Mutational analysis of a minibinder against a bacterial DUF4440 domain-containing protein

The starting design is a 73-residue minibinder with no reliably defined position on its target, a bacterial DUF4440 domain-containing protein. Nothing here is measured: all structures and effects on binding are computed. Each step is compared with the parent, the best design up to that point.

Target sequence: MSATSCLVAFLACAHPAIKADNVEIQILDLEHQRQQAQLSGDWQTIAQLNAPDFTEIAGTGLIRTGAQNAEAMRSGVLKFDKVDYSDQEVRLYGNVAIVTGIGHRSGSFGGSAFEQRFRYTRIYARQEGGWRVVFAQTTRIEAPTP

Starting binder: MELRTVRLITAPESFPKLKRLVKKVIKDKDKVKFNPDFSSVDVRLTRSQFRELIKLISKNLDPDEFVLVVITR

Structure prediction before any mutation:
């Protein structure tokens, strides 16, 4: 019995890699879906990827909600031409997944061109219906030079 | 006339610039409420004024310096 119990406990611990890989794959797929939705202006998909209480801290320190971000895209004020998320790492803590990575985005804002490069953190929580983003924060990597 | 009320919020250091841009577009002081403690302004504006204001904002602020809120009243 003790050898079987140790094997069961070990298999449960050993299978976190399979479960972690499956969750990591799910999270990275959600990151890709976000990228594609941003490129296509699909603010509704982005809203579905976010939890209802999602908030973010922008690179300037400004706090935004998911609804505020969706409105910027829905109104046509914000449009992306390039969205690239790279160097991604996923850390799993039970029902929470933390993604860090590098973002490079460009597009138009009120008709004016912009370009951003930043390191980001995006936090997913397991919720009813799957993983949802509950929080994000960005840190600008390059300050604009005159 | 289709007037809408929007709230514009900036990072604190960007608020003086936002005030100047709003004043260039919206001349009727009764349609503007500045909330300096929250670095925000509420404006009632037409669609034409909204396009003009967003154009000015986009030339003077980047997308991470402000937030647009539509007031649904």
């Amino acid at each position: 019995m003790s050898a079987t119990s140790c094997l069961v406990a070990f298999l449960a611990c050993a299978h976190p890699a399979i479960k972690a890989d499956n969750v990591e794959i799910q999270i990275l797929d959600l990151e890709h879906q976000r990228q594609q939705a941003q490129l296509s202006g699909d603010w509704q998909t982005i809203a579905q990827l976010n939890a209802p209480d999602f908030t973010e801290i922008a690179g300037t320190g400004l706090i935004r909600t998911g609804a505020q971000n969706a409105e910027a895209m829905r109104s046509g004020v914000l449009k992306f031409d390039k969205v690239d998320y790279s160097d991604q790492e996923v850390r799993l803590y039970g029902n929470v997944a933390i993604v860090t990575g590098i973002g490079h985005r460009s597009g138009s804002f009120g008709g004016s061109a912009f370009e951003q490069r930043f390191r980001y953190t995006r936090i997913y929580a397991r919720q009813e219906g799957g993983w949802r983003v509950v929080f994000a924060q960005t840190t600008r990597i390059e300050a604009p030079t005159p | 006339m289709e007037l809408r009320t929007v709230r514009l919020i900036t990072a604190p250091e960007s608020f003086p610039k936002l005030k100047r841009l709003v004043k260039k577009v919206i001349k009727d002081k009764d349609k503007v409420k500045f909330n300096p403690d929250f670095s925000s302004v509420d404006v009632r504006l037409t669609r034409s004024q909204f396009r003009e204001l967003i154009k000015l904002i986009s030339k003077n602020l980047d997308p991470d310096e402000f937030v647009l809120v539509v007031i649904t009243r």

Step 1. Binding is evaluated for Asp64Tyr, which is predicted to hurt it. An aromatic ring replaces a carboxylate in a binder loop. Neither design docks convincingly, so contacts cannot explain the loss, and Asp64 stays.

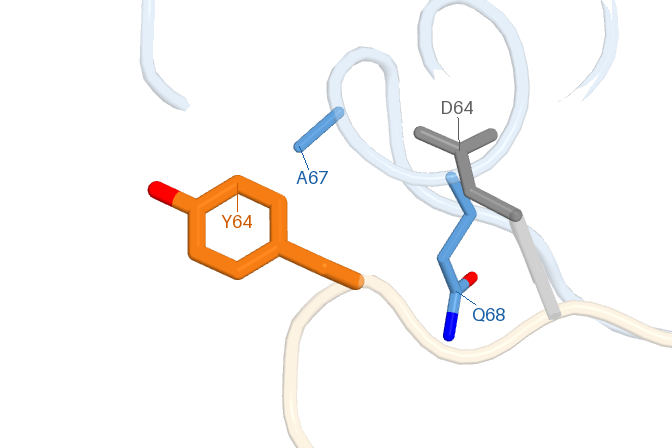
Asp64Tyr near target Ala67 and Gln68, with the old binder laid onto the new pose (old side chain gray, new orange, target residues blue). The close-ups each come from a single predicted structure, whose polar contacts are dashed; some don't hold up in repeat predictions, and the text doesn't count them.

Step 2. Variant Ile54Leu behaves in the model as a binder equivalent to the parent. Moving the branch point of this hydrophobic side chain in the second helix leaves the pose unresolved, and the mutation is not kept.

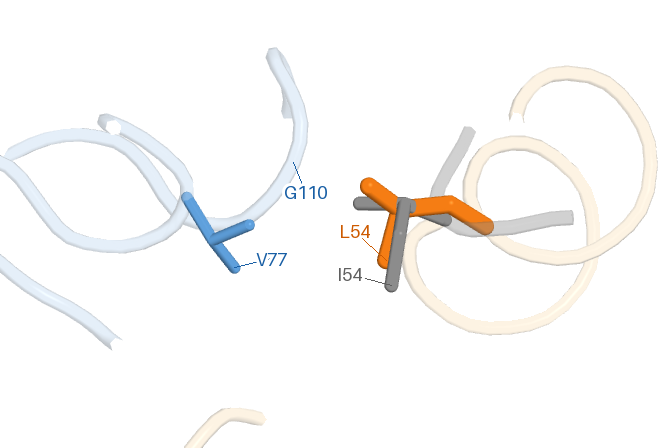
Ile54Leu with target Val77 and Gly110.

Step 3. For the binder carrying Ile54Met, predicted association is disfavored relative to the parent. The position may prefer a branched side chain to a flexible, unbranched one, but there is no dependable pose to support this. Ile54 remains.

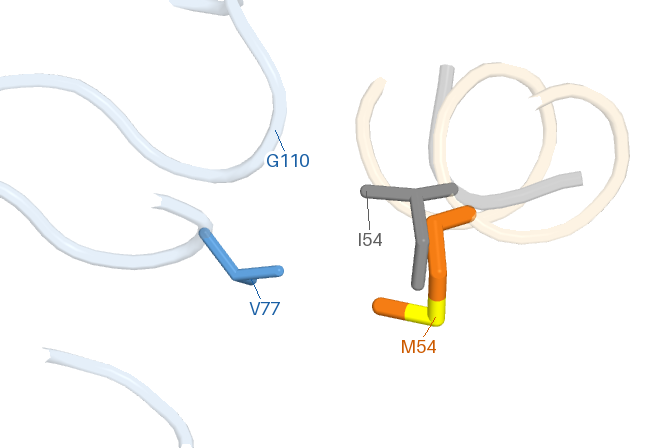
Ile54Met with target Val77 and Gly110.

Step 4. Ile57Tyr neither helps nor hurts predicted binding. A larger, aromatic side chain one turn further along the helix leaves the binder's placement uncertain, and the parent is unchanged.

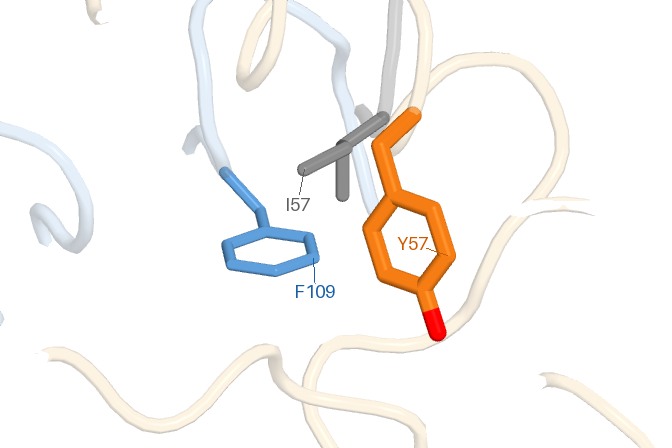
Ile57Tyr with target Phe109.

Step 5. Variant Pro63Lys is modelled as a compromised binder. Exchanging the loop's rigid proline for a long, charged side chain yields no settled interface from which to read a cause. It is discarded.

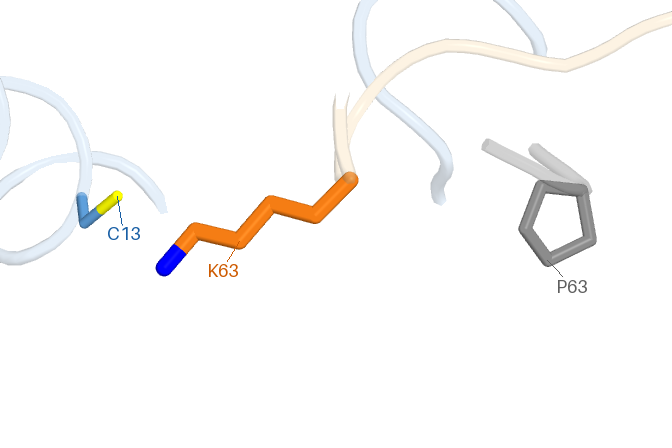
Pro63Lys near target Cys13, with the old binder laid onto the new pose.

Step 6. With Pro63Val, computed association is favored over the parent. A well-defined pose appears, in which Val63 packs against Phe109 and Phe114 on the target's strands. Valine probably suits these rings because it offers compact nonpolar surface without lysine's charge or proline's backbone restriction. This variant becomes the parent.

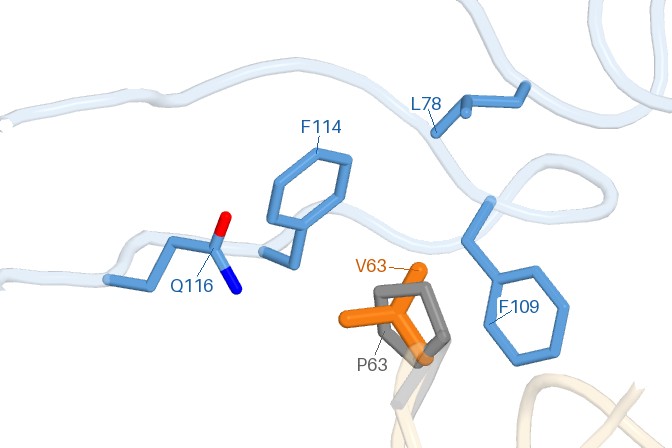
Pro63Val with target Leu78, Phe109, Phe114 and Gln116.

Step 7. Lys55Tyr leaves predicted binding essentially unchanged. In the second helix, lysine grazes target Gly110 and Gly111, and tyrosine only brushes Gly110 and Ser112. Binder Asp64 also loses its packing on target Thr60. The ring appears to find little to rest on, and Lys55 stays.

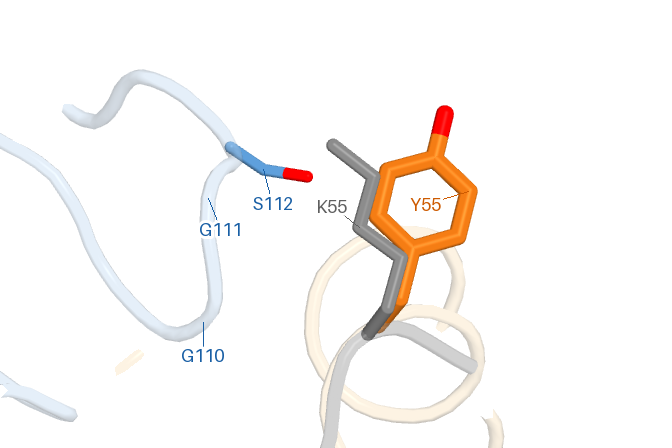
Lys55Tyr with target Gly110, Gly111 and Ser112.

Step 8. Variant Val67Asp is predicted to be a weaker binder. Val67, in the fourth strand, lies against target Leu62, Arg64 and Gln68, whereas the aspartate variant has no reliable pose. Despite the nearby arginine, the site seems to need nonpolar packing, and aspartate is also a poor strand former. Val67 is retained.

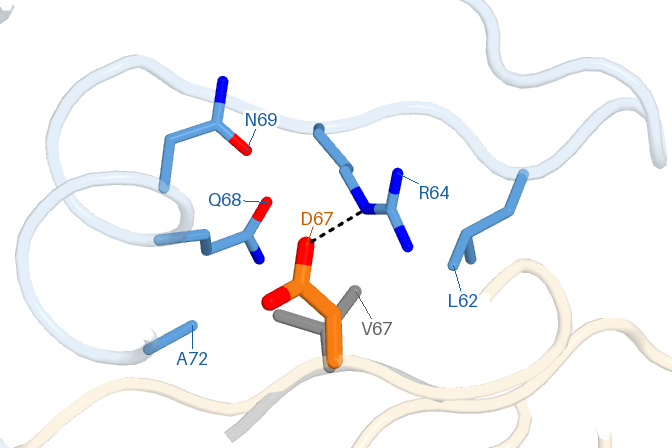
Val67Asp with target Leu62, Arg64 and Gln68.

Step 9. For the binder carrying Asp64Gln/Glu65Ile, modelled association is strongly disfavored. In the parent, loop residue Asp64 packs on target Ala58 and Thr60, hydrogen-bonds through its backbone to Thr60, forms salt bridges with Arg64 and Arg140, and hydrogen-bonds to Gln116. Binder Glu65 only skims target Thr60 and Leu62. The variant no longer docks convincingly and is dropped. Losing the charge of Asp64 is a plausible cause, but the mutations are not separated.

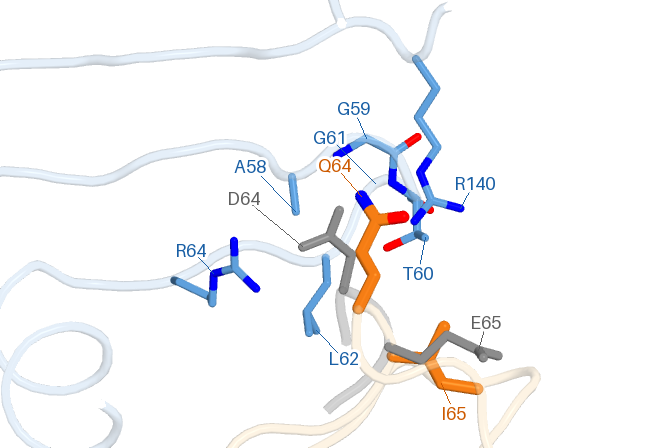
Asp64Gln/Glu65Ile laid onto the parent's pose, with target Ala58, Thr60, Leu62, Arg64 and Arg140.

Step 10. Val63Gly greatly hurts predicted binding. Glycine removes the side chain that rests on target Phe109 and Phe114, and the defined pose disappears. Lost hydrophobic contact and a floppier loop may both contribute. Val63 stays.

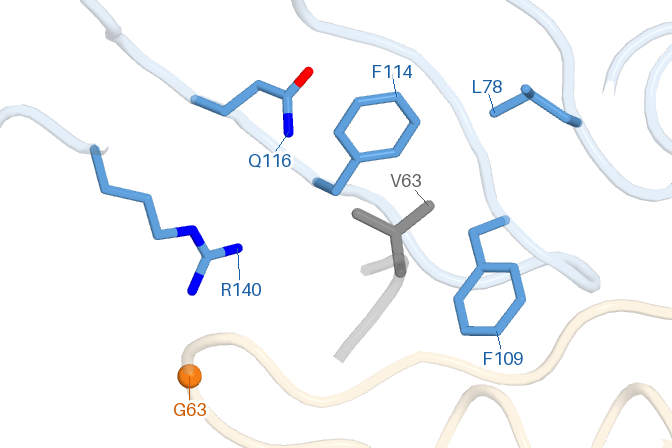
Val63Gly laid onto the parent's pose, with target Leu78, Phe109 and Phe114.

Step 11. Variant Leu68Phe behaves in the model as a much improved binder. Leucine, in the fourth strand, makes only glancing contact with target Gln68, Glu71, Ser75 and Val77. Phenylalanine packs on Glu71 and Ala72 of the target helix and on Val77 just beyond it, while binder Val63 gains a backbone hydrogen bond to target Arg64. The broad ring probably fills space that leucine leaves open. Phe68 is carried forward.

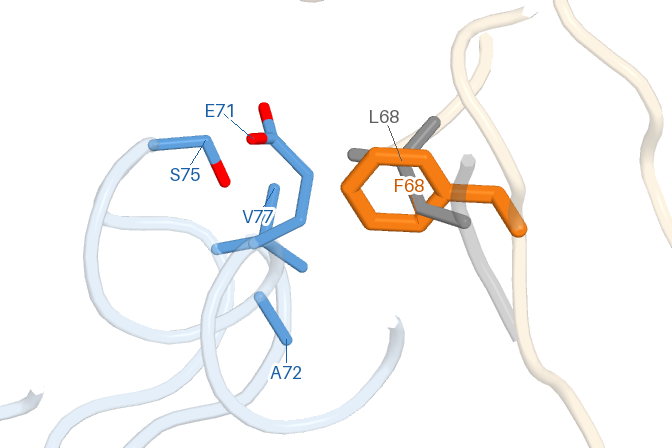
Leu68Phe with target Glu71, Ala72, Ser75 and Val77.

Step 12. With Ser48Glu, predicted association is on par with the parent. Neither side chain at this second-helix position keeps contact with the target, so the added charge apparently has no partner there. Ser48 remains.

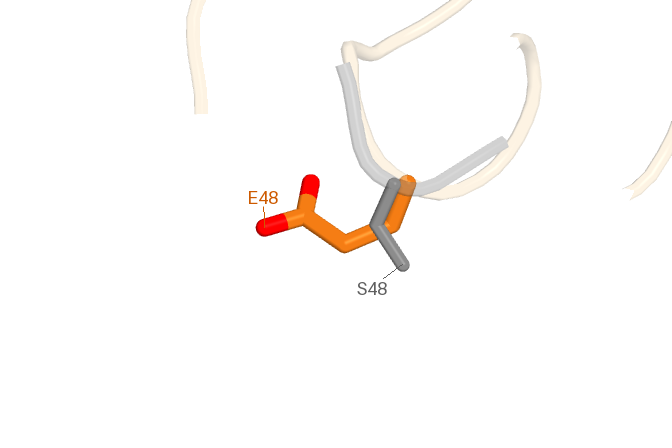
Ser48Glu, with no target residue close enough to be drawn.

Step 13. Lys55Arg makes no clear difference to computed binding. Both positively charged side chains just reach target Gly110. Together with the tyrosine result, this suggests a tolerant position at the rim of the interface. The mutation is not adopted.

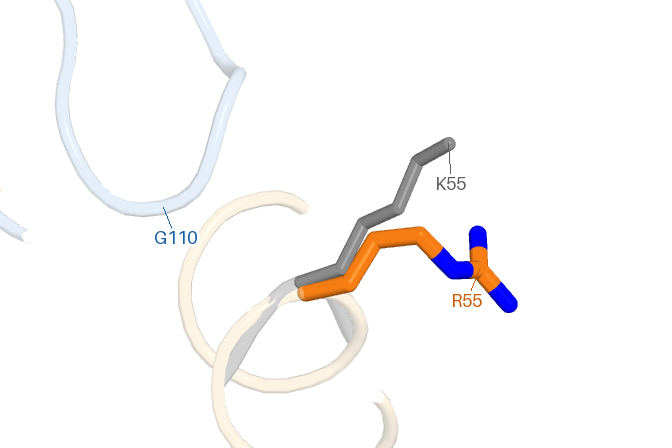
Lys55Arg with target Gly110.

Step 14. Variant Ala11Leu/Asp62Glu is predicted to be an improved binder. Both positions lie in binder loops. Ala11 has no lasting contact, whereas Leu11 packs on target Leu62, and Glu62 keeps the salt bridge that Asp62 makes with target Arg140. Binder Val63 loses its backbone hydrogen bond to target Arg64, and binder Asp64 loses its bridge to target Arg140. The added hydrophobic contact could explain the gain, although neither mutation is tested alone. Both enter the parent.

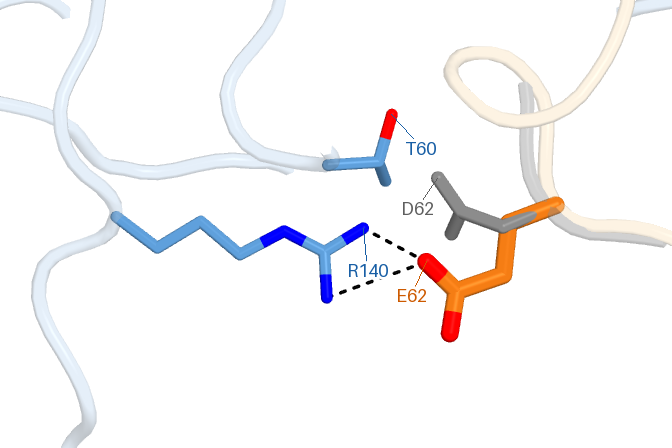
Asp62Glu with target Thr60 and Arg140.

Step 15. For the binder carrying Leu11Phe/Asp64Gln, computed association is heavily disfavored. The parent has Leu11 on target Leu62 and Asp64 engaging target Ala58, Thr60, Arg64 and Gln116, but the variant has no trustworthy pose and is dropped. Both variants containing Asp64Gln thus lose their pose, which casts suspicion on removing the carboxylate. Here, however, the bulk of Phe11 could also be responsible.

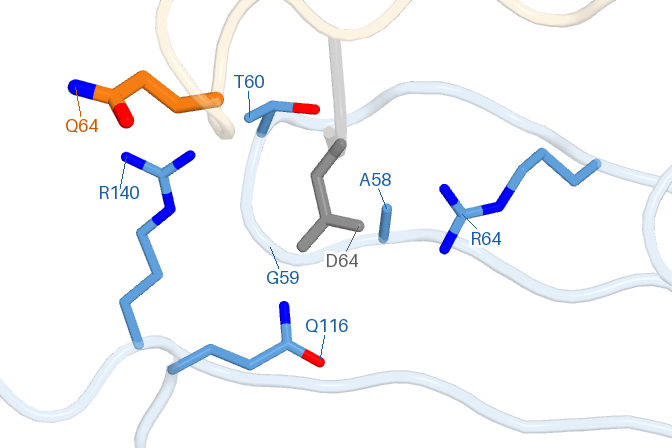
Asp64Gln laid onto the parent's pose, with target Ala58, Thr60, Arg64 and Gln116.

Step 16. Binding is evaluated for Ser58Thr/Phe68Trp, which is predicted to weaken it sharply. Ser58, in the second helix, packs on target Phe109 and Gly110, hydrogen-bonds to both their backbones, and bonds to target Ser112 through side chain and backbone. Threonine keeps the packing but loses the bond to Phe109 and the side-chain bond to Ser112. Trp68 keeps phenylalanine's packing partners and adds a hydrogen bond to target Glu71. Threonine's methyl may disturb a tight polar fit, or tryptophan may be too large; the pair cannot distinguish these. Neither is kept.

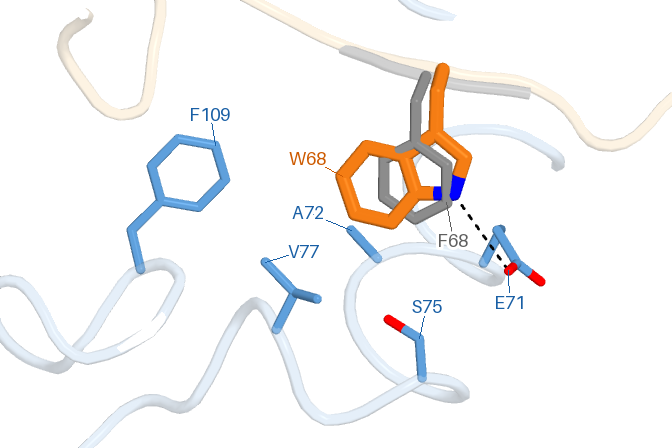
Phe68Trp with target Glu71, Ala72, Ser75 and Val77.

Step 17. Variant Leu11Lys is modelled as a severely compromised binder. Lysine trades packing on target Leu62 for a hydrogen bond to the backbone of target Thr60, and binder Ser58 loses its bond and packing with target Gly110. Binder Asp64 gains a bond to the target Gly59 backbone and a bridge to target Arg140. Binder Phe68 now packs on target Ser75 as well, and binder Arg4 no longer sits near the like-charged target Arg74. These gains evidently do not offset the losses, suggesting that nonpolar contact at position 11 matters more. Leu11 stays.

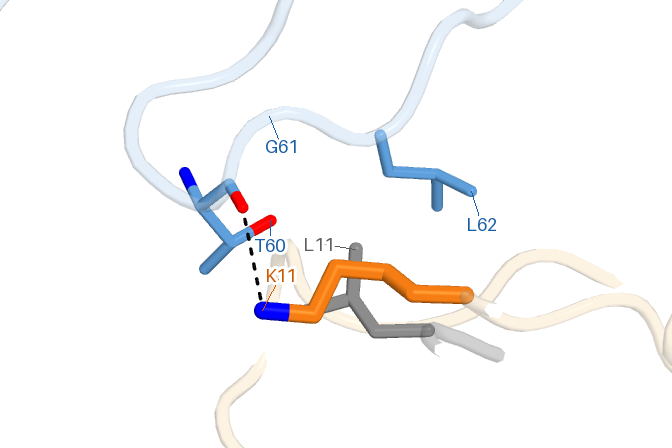
Leu11Lys with target Thr60, Gly61 and Leu62.

The best design is that of step 14, carrying Ala11Leu/Asp62Glu/Pro63Val/Leu68Phe. It has a well-defined modelled interface and is predicted to bind far better than the start.

Final binder: MELRTVRLITLPESFPKLKRLVKKVIKDKDKVKFNPDFSSVDVRLTRSQFRELIKLISKNLEVDEFVFVVITR

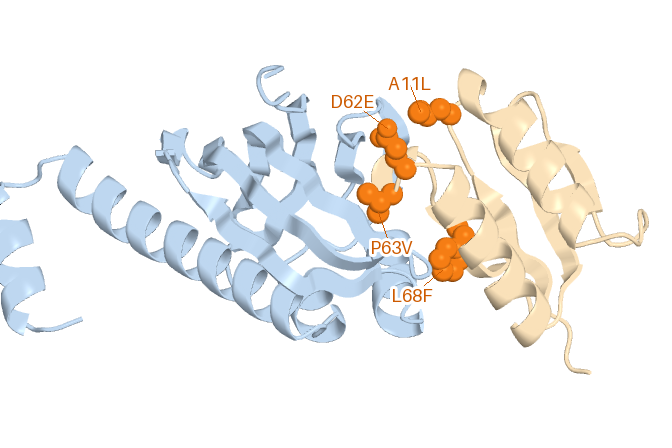
The whole final complex, with the target pale blue, the binder pale orange and side chains that differ from the start as orange spheres.

Against this target, the predictions favor hydrophobic anchors around an acidic loop. The best-supported binder anchors are a compact valine at 63 against target Phe109 and Phe114, phenylalanine at 68 against target Glu71, Ala72 and Val77, valine at 67 against target Leu62, Arg64 and Gln68, and leucine at 11 against target Leu62. Binder Phe50 and Ile54 add packing on target Val77, as binder Phe66 does on target Phe109.

The modelled polar contacts favor acidic side chains at binder positions 62 and 64, facing target Arg140 and Arg64 respectively, and a small serine at 58 beside the target's Phe109–Ser112 turn. The evidence for these is less direct, as it comes mainly from paired mutations. The mutations tried at binder positions 48 and 55 offer no predicted gain. The predictions argue against charge at 11, 63 or 67, glycine at 63, and giving up Asp64, and an added hydrogen bond is no assurance of improvement when packing is lost.